# Side-chain swaps in a minibinder against a bacterial methyltransferase

The target was a bacterial methylated-DNA--[protein]-cysteine S-methyltransferase.

Target sequence: MFYYNVFLTKSGYASLVSNGKAVIRFFLPMAKNNDMIKIIKKTFPDSVELNNSFFKETRELIKNYFKGMPISFNMPVEFLGVSDFVKQVLNITYLIPYGETRTYKWISDKIGSEDMSRAVGTALSKNPIPVIVPCHRVIQSNGEIGGYSYGLKWKIKLLKLEKIFK

Starting binder sequence: MEELIEEIEQARRNPRLRPMGDRSLAIARRYADDPEKAVTLIIADSQASLERARRDPDGMQQAFDIQSFLMFAYEYRHNLERAAQ

A model of the two together, with the target as the first chain:
């Protein structure tokens, strides 16, 4: 059973989806509540709205993050339908602290002895839980931003919010 | 409470978790009659430990180990809430 909660942030309406034990999806803010509900129902058609203590705690952290507060996320997450390599990449990414960046090569080095930076980038593009699992904090070794599956405007916005970029 | 203490003892056998595990055990003993309060305090202490490990250049394995313990603690708290419903 999947559960969702939609809530207003300073950047618009965002939502969380959970399986009851872990966050499985975060949808980045958008302008209209009804558009958020449509995407949730398209992606999770049998999901039901829930407002329990887990969602209350997690959404308050997200609201404060979008206010510019230095939030450390550590709640349970679960990556459904992805390879073990993708899980490894996302689990390492989850540990990158607020306000810091790491490189694709840094993640590659933590996984193994061979350079897998391109594969790391592909794995990051599969992150269903942006912000909480901070794929926006992964940049190129030369300091350039790199790609972002949710759009470069969002990556730049999140990096500016954290005061990494000015 | 038995499940919580058992997991804490498992954490204490891991050298990277021993200091956190010692503090968690002390909390569990002090609040033995209030498991929800015990696990809430243990979560807060473990979160602080995780943040320190995340910022330590050599702390990645410790951070993974702490995160694994936190996942148990969150699940334990969730199960207490369900049992109370």
């Amino acid at each position: 059973m999947f559960y969702y909660n939609v809530f207003l942030t300073k950047s618009g309406y965002a939502s969380l989806v959970s399986n009851g034990k872990a966050v499985i999806r975060f949808f980045l803010p958008m302008a209209k509540n009804n558009d958020m509900i449509k995407i949730i129902k398209k992606t999770f058609p049998d999901s039901v709205e829930l407002n329990n203590s887990f969602f209350k705690e997690t959404r308050e952290l997200i609201k404060n993050y979008f206010k510019g507060m230095p939030i450390s996320f550590n709640m349970p997450v679960e990556f459904l339908g992805v390879s073990d390599f993708v899980k490894q990449v996302l689990n390492i990414t989850y540990l990158i602290p607020y306000g810091e960046t790491r490189t694709y090569k840094w993640i590659s080095d933590k996984i193994g002895s061979e350079d897998m930076s391109r594969a790391v980038g592909t794995a990051l593009s599969k992150n269903p839980i942006p912000v909480i699992v901070p794929c926006h904090r992964v940049i190129q070794s030369n300091g350039e931003i790199g790609g972002y599956s949710y759009g470069l405007k969002w990556k730049i916005k999140l990096l500016k919010l954290e005061k990494i970029f000015k | 409470m038995e499940e919580l203490i058992e997991e804490i003892e498992q954490a204490r056998r891991n050298p990277r978790l021993r200091p956190m595990g010692d503090r968690s055990l002390a909390i569990a003993r002090r609040y033995a009659d209030d498991p929800e309060k015990a696990v809430t305090l243990i979560i807060a202490d473990s979160q602080a430990s995780l943040e320190r490990a995340r910022r330590d250049p050599d702390g990645m394995q410790q951070a993974f180990d702490i995160q694994s313990f936190l996942m148990f603690a969150y699940e334990y708290r969730h199960n207490l809430e369900r049992a109370a419903q």

Nothing was measured at the bench: every structure and every effect on binding described here is a computed prediction.

1. The swap Arg77→Lys, in the binder's fourth helix, was expected to reduce affinity. Arginine had formed a salt bridge with the target's Glu57, whereas lysine found no lasting partner. Binder Leu70 also came away from target Asn74, and binder Glu81 lost its hydrogen bond to target Ser53, although binder Met60 picked up a contact with target Leu95. Lysine keeps the positive charge, so the difference probably lay in the longer reach and broader hydrogen-bonding head of arginine. The starting design remained the parent.

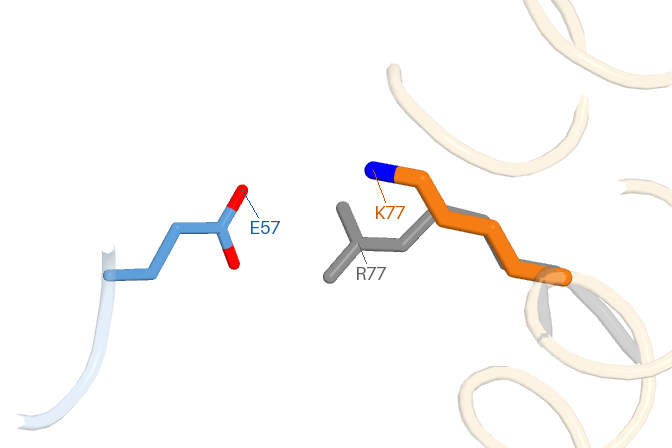
Arg77→Lys beside the target's Glu57, with the old side chain in gray, the new one in orange and the target in blue. Each close-up shows one of several predicted models, with close polar atoms joined by dashes; the description keeps to bonds found in a majority of the models.

2. Together, Gln67→Glu, Leu70→Glu and His78→Tyr were predicted to diminish binding sharply. In the parent, Gln67 hydrogen-bonded to the backbone of target Asn74, Leu70 lay against that same residue, and His78 only grazed target Gly20. The new design could not be placed reliably on the target, so its contacts were unknown. Two carboxylates a helical turn apart may have been costly to bury against this loop, but no single swap could be blamed. None was kept.

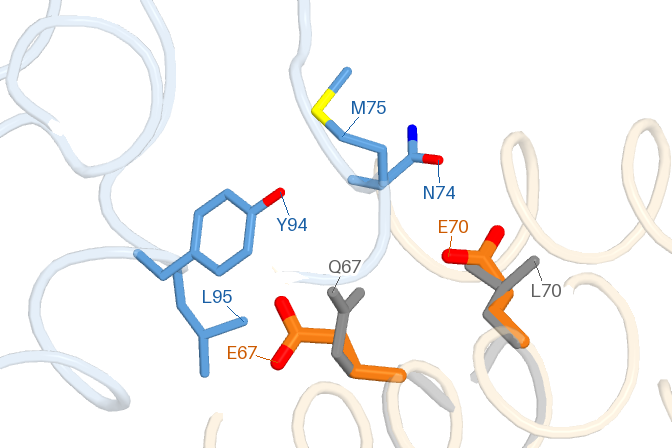
Gln67→Glu and Leu70→Glu, overlaid on the parent's pose, with target Asn74, Met75, Tyr94 and Leu95.

3. The combination of Arg55→Lys, Tyr74→Leu and Glu75→Tyr was computed to be highly unfavorable. Arg55, on the third helix, had rested on target Pro97, hydrogen-bonded to the backbone of Tyr98 and paired with Glu100. The binder's Tyr74 had hydrogen-bonded to the target's Asn74 while covering Met75 and Pro76, and binder Glu75 had no regular partner. No trustworthy complex emerged. Leucine offers neither the ring nor the hydroxyl of tyrosine, which could have mattered, though its effect was inseparable from the others. The parent was unchanged.

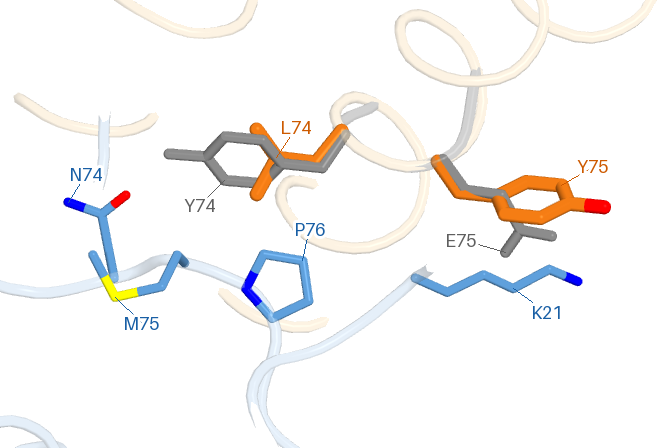
Tyr74→Leu and Glu75→Tyr, superposed on the parent's pose, with target Lys21, Asn74, Met75 and Pro76.

4. A design carrying Leu50→Lys, Tyr74→Trp and Arg77→Tyr was expected to hurt binding badly. Its position on the target was uncertain. The swaps put a charge where Leu50 had touched target Asn74, enlarged the ring that had lain over target Met75 and Pro76, and removed the positive partner of target Glu57. Any of these could have contributed, and all were dropped.

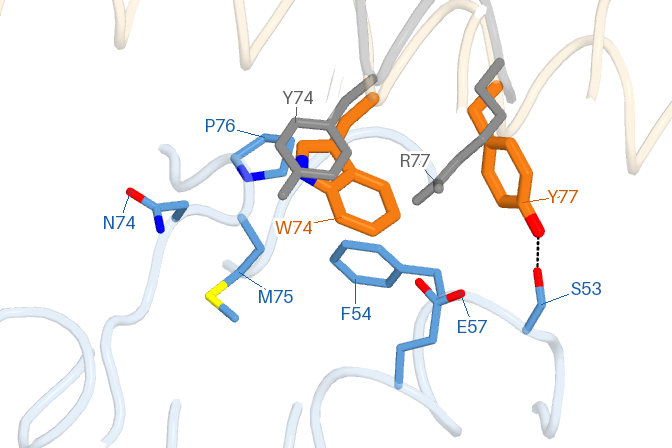
Tyr74→Trp and Arg77→Tyr among target Ser53, Phe54, Glu57, Asn74, Met75 and Pro76.

5. On its own, Arg77→Asn was predicted to diminish binding greatly. Where the parent had a salt bridge to target Glu57, this design had no dependable binding mode at all. Asparagine is short and neutral, and presumably could neither span the gap nor complement the carboxylate. That it fared worse than lysine suggested that length or charge had some value even without a steady bridge. Arginine stayed.

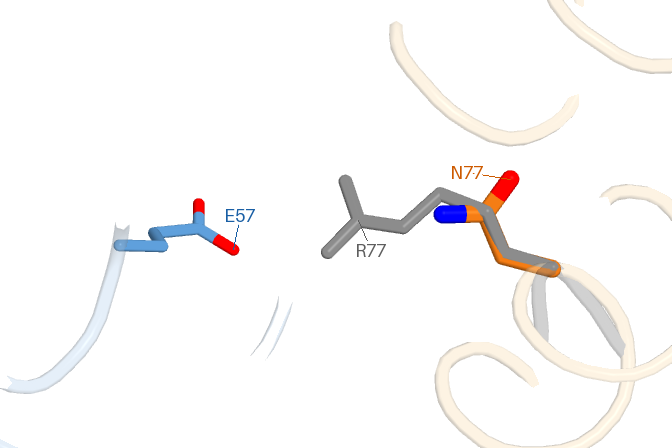
Arg77→Asn, placed on the parent's pose, with the target's Glu57.

6. Leu70→Trp was expected to reduce affinity substantially. Leucine had sat against target Asn74, and with tryptophan in its place the binder no longer settled convincingly on the target. A rigid indole takes up far more room than leucine, and a reasonable guess was that it crowded the loop running from target Asn74 to Pro76. The swap was discarded.

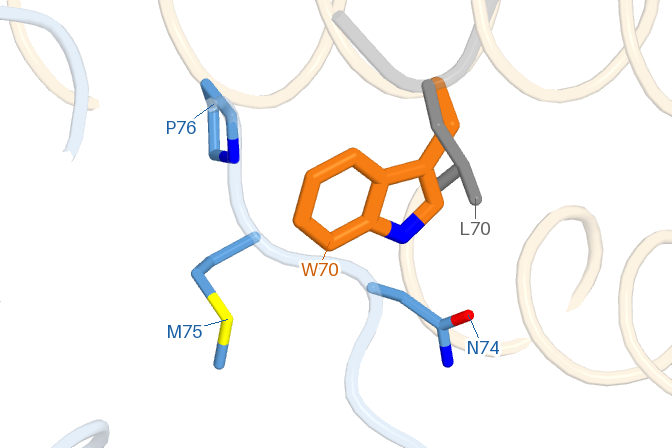
Leu70→Trp next to target Asn74, Met75 and Pro76.

7. The computed effect of Arg77→His was strongly unfavorable. The design gave no credible arrangement to compare with the parent's salt bridge to target Glu57. Histidine can donate hydrogen bonds, but it is shorter than arginine and mostly uncharged at neutral pH. Taken with lysine and asparagine, it pointed to a need for both reach and positive charge at this position. The starting design was still the parent.

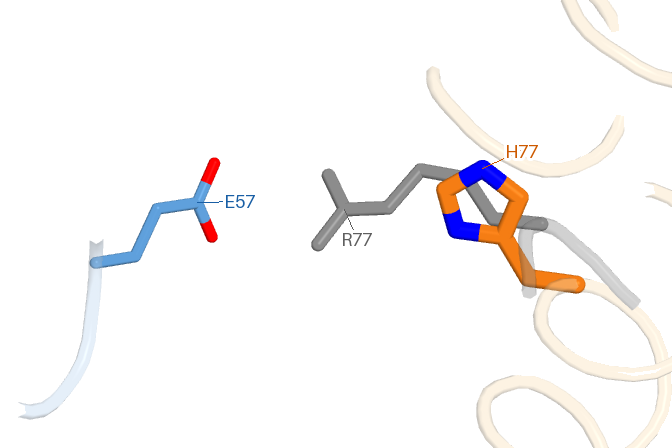
Arg77→His with the target's Glu57.

8. Arg54→Phe, Phe64→Met and Arg77→Asn, made together, were expected to hurt binding severely. Binder Arg54 had hydrogen-bonded to the backbones of target Phe73 and Tyr94 and leaned on Leu95, while binder Phe64 had covered Asn91, Ile92 and Leu95 on a target helix. The altered binder had no well-defined placement. A phenyl ring cannot replace those hydrogen bonds, but Arg77→Asn had already caused a large predicted loss alone, so the design said little about positions 54 and 64. It was set aside.

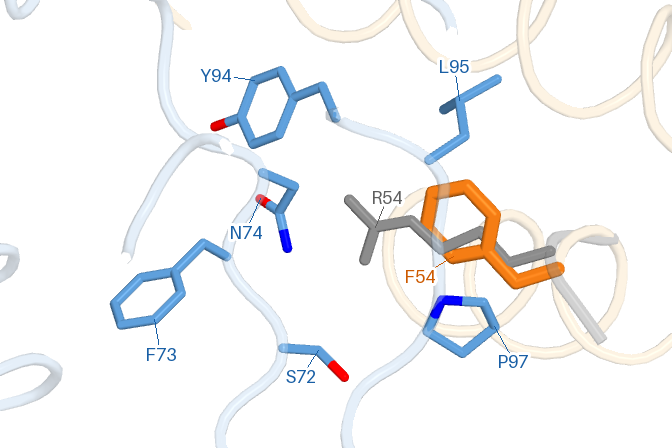
Arg54→Phe, overlaid on the parent's pose, with target Ser72, Phe73, Asn74, Tyr94, Leu95 and Pro97.

9. Gln67→Leu was predicted to boost binding. Glutamine had hydrogen-bonded to the backbone of target Asn74; leucine gave up that bond and nestled against both Asn74 and Leu95. Elsewhere, binder Met60 lost touch with target Trp106, and binder Tyr74 with target Met75. The likely explanation was that nonpolar packing between the target's loop and its neighboring helix was worth more than the hydrogen bond, which carries a desolvation cost. This design became the parent.

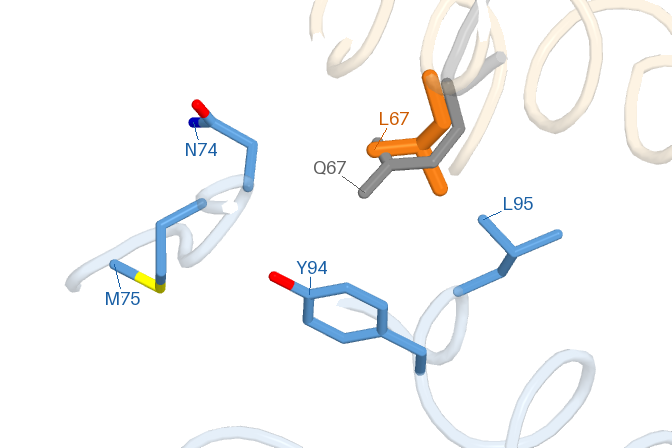
Gln67→Leu with target Asn74, Met75, Tyr94 and Leu95.

10. Adding Gln47→Tyr, Arg55→Leu and Met60→Ala was expected to reduce affinity steeply. In the parent, Gln47 touched and hydrogen-bonded to target Asn74, Arg55 met target Pro97 and formed a salt bridge with Glu100, and Met60 spread over target Ile92, Leu95 and Lys110. The new complex was too uncertain to interpret. Alanine would cover much less of that surface and leucine cannot form a salt bridge, but the loss could not be divided among the swaps. The Leu67 design remained the parent.

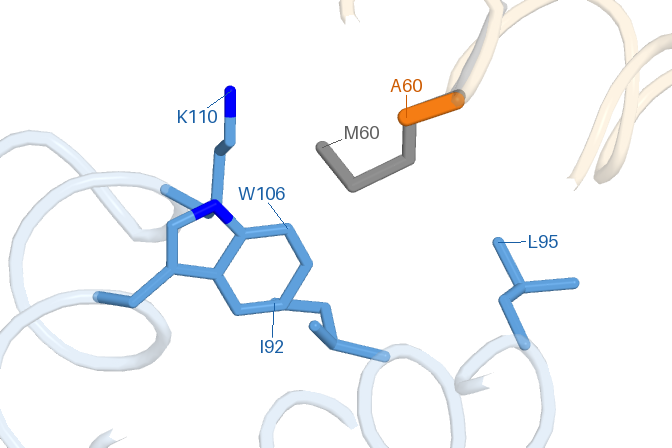
Met60→Ala, superposed on the parent's pose, with target Ile92, Leu95, Trp106 and Lys110.

11. The pair Leu50→Phe and Leu67→His was expected to enhance affinity. Leu50 had touched only target Asn74, whereas phenylalanine also reached Tyr94 and Leu95. Position 67 left target Asn74 and Leu95, and the histidine lay against Pro76, Val77 and Tyr94, hydrogen-bonding to the Val77 backbone. The whole binder moved on the target: its Leu70 went from target Asn74 to Pro76, its Met71 gained target Lys21 and Glu78, and its Arg55 let go of target Pro97 and Glu100. The two rings seemed complementary, with phenylalanine taking over the packing on Leu95 and histidine combining a flat face with a polar edge. Neither was tested alone, and both passed into the new parent.

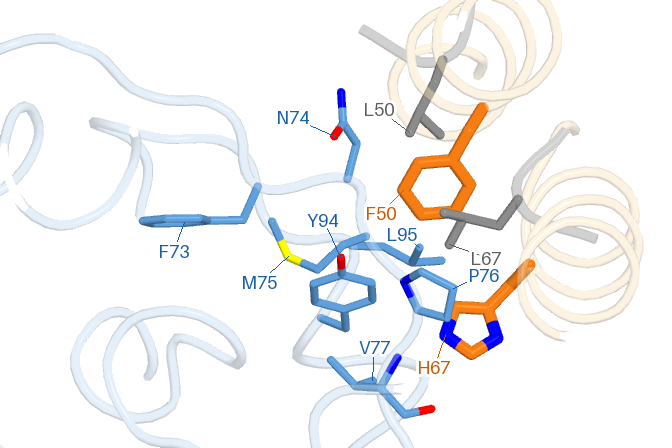
Leu67→His and Leu50→Phe against target residues Phe73 to Val77, Tyr94 and Leu95.

12. Ser24→Thr, in the binder's second helix, was computed to be very unfavorable. Neither residue made a persistent contact with the target, so the interface did not explain the result. Threonine's branched side chain might have disturbed the helix or the binder's own packing, but that was only conjecture. Serine was retained.

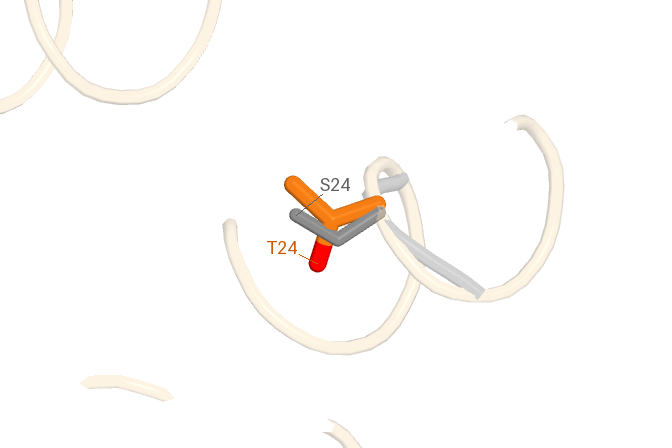
Ser24→Thr, with the parent binder overlaid on the new pose and no target residue near enough to show.

13. With Glu51→Leu, binding was predicted to diminish drastically. Glutamate, on the third helix, had hydrogen-bonded to target Ser72, and the leucine design could not be located on the target with any certainty. A hydrocarbon side chain cannot accept that bond, which suggested that this end of the target's loop needed a polar partner. The parent stood.

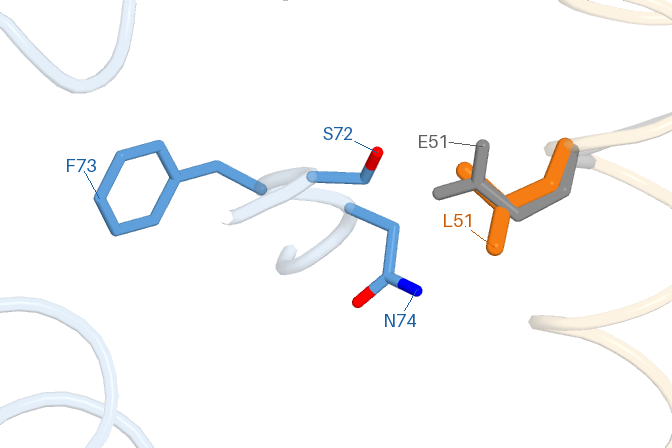
Glu51→Leu facing target Ser72, Phe73 and Asn74.

14. A design with Glu51→Asp, Met71→Lys and Gln85→Ala was expected to help binding. Aspartate preserved the hydrogen bond to target Ser72, and it also touched and hydrogen-bonded to Asn74. Methionine had contacted target Lys21, Pro76 and Glu78; lysine kept only Pro76, with no steady salt bridge to Glu78. Position 85, at the binder's tip, stayed clear of the target before and after. The shorter carboxylate was a plausible source of the gain, consistent with the poor showing of leucine there, but it was not isolated. All three swaps were carried forward.

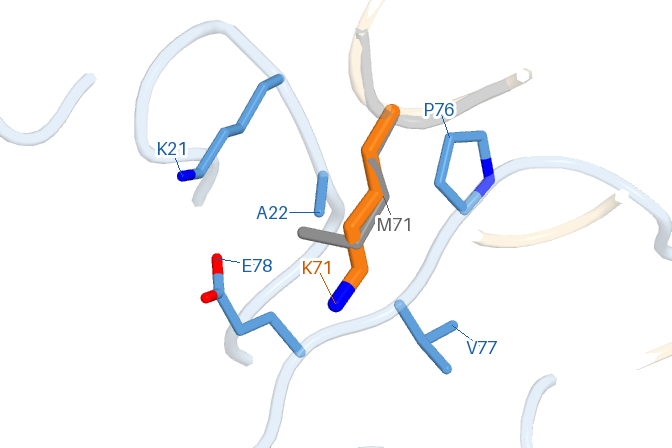
Met71→Lys with target Lys21, Ala22, Pro76, Val77 and Glu78.

15. Leu70→Tyr was expected to reduce affinity. Leucine had rested on target Pro76; tyrosine held that contact, extended to Met75 and hydrogen-bonded to the backbone of Asn74. These added contacts did not account for the decline. Given the earlier result with tryptophan, albeit in a different parent, a large ring here may have cost more in fit than it returned. Leucine was kept.

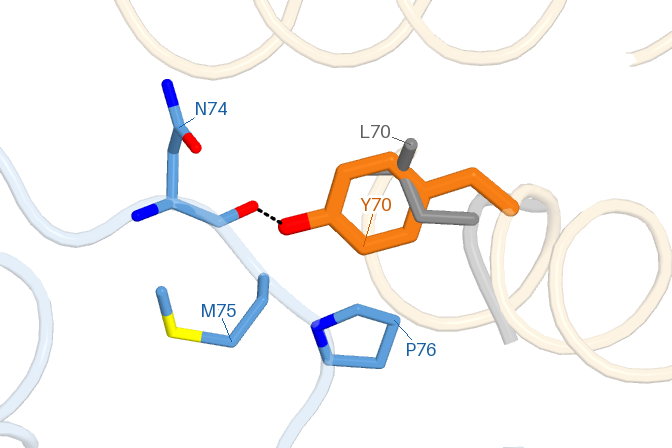
Leu70→Tyr alongside target Asn74, Met75 and Pro76.

The best design overall was design 14, which differed from the start by Leu50→Phe, Glu51→Asp, Gln67→His, Met71→Lys and Gln85→Ala. It was predicted to bind far better than the starting design, and its interface was modelled with confidence.

Final binder sequence: MEELIEEIEQARRNPRLRPMGDRSLAIARRYADDPEKAVTLIIADSQASFDRARRDPDGMQQAFDIHSFLKFAYEYRHNLERAAA

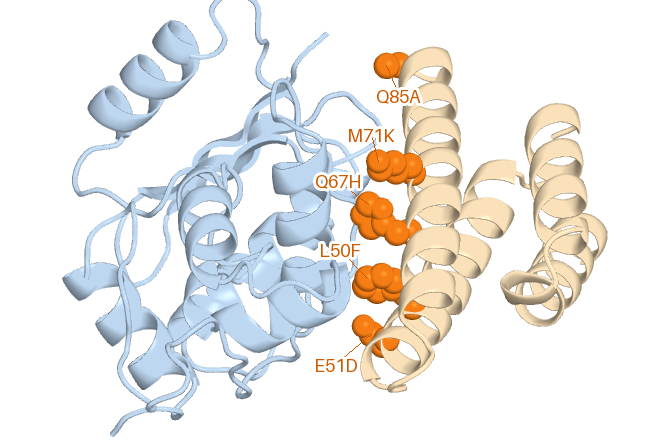
The final complex, with the target in pale blue, the binder in pale orange and the side chains that differ from the start as orange spheres.

The predictions favored a binder whose third and fourth helices engaged the target's Ser72 to Val77 loop and the adjacent helix bearing Leu95. The Ser72 end of that loop suited polar side chains. Binder Gln47 hydrogen-bonded to target Asn74, binder Asp51 to Ser72 and Asn74, and binder Arg54 to Ser72 and the backbones of Phe73 and Tyr94. Target Leu95 was surrounded by the binder's nonpolar Phe50, Met60, Ala63 and Phe64, although none of these was varied alone. Position 67 favored a side chain that could pack: leucine over glutamine, and then histidine when accompanied by Phe50.

Farther along the fourth helix, binder Leu70, Lys71 and Tyr74 covered target Pro76, and the moderate size of leucine was preferred at position 70. Position 77 favored arginine, paired with target Glu57, over every replacement tried. Nearby, binder His78 and Glu81 hydrogen-bonded to target Asn52 and Ser53, respectively. The predictions argued against shorter or neutral residues at binder position 77, bulky aromatics at 70, a nonpolar residue such as leucine at 51, and threonine at 24, even though that position lay outside the interface.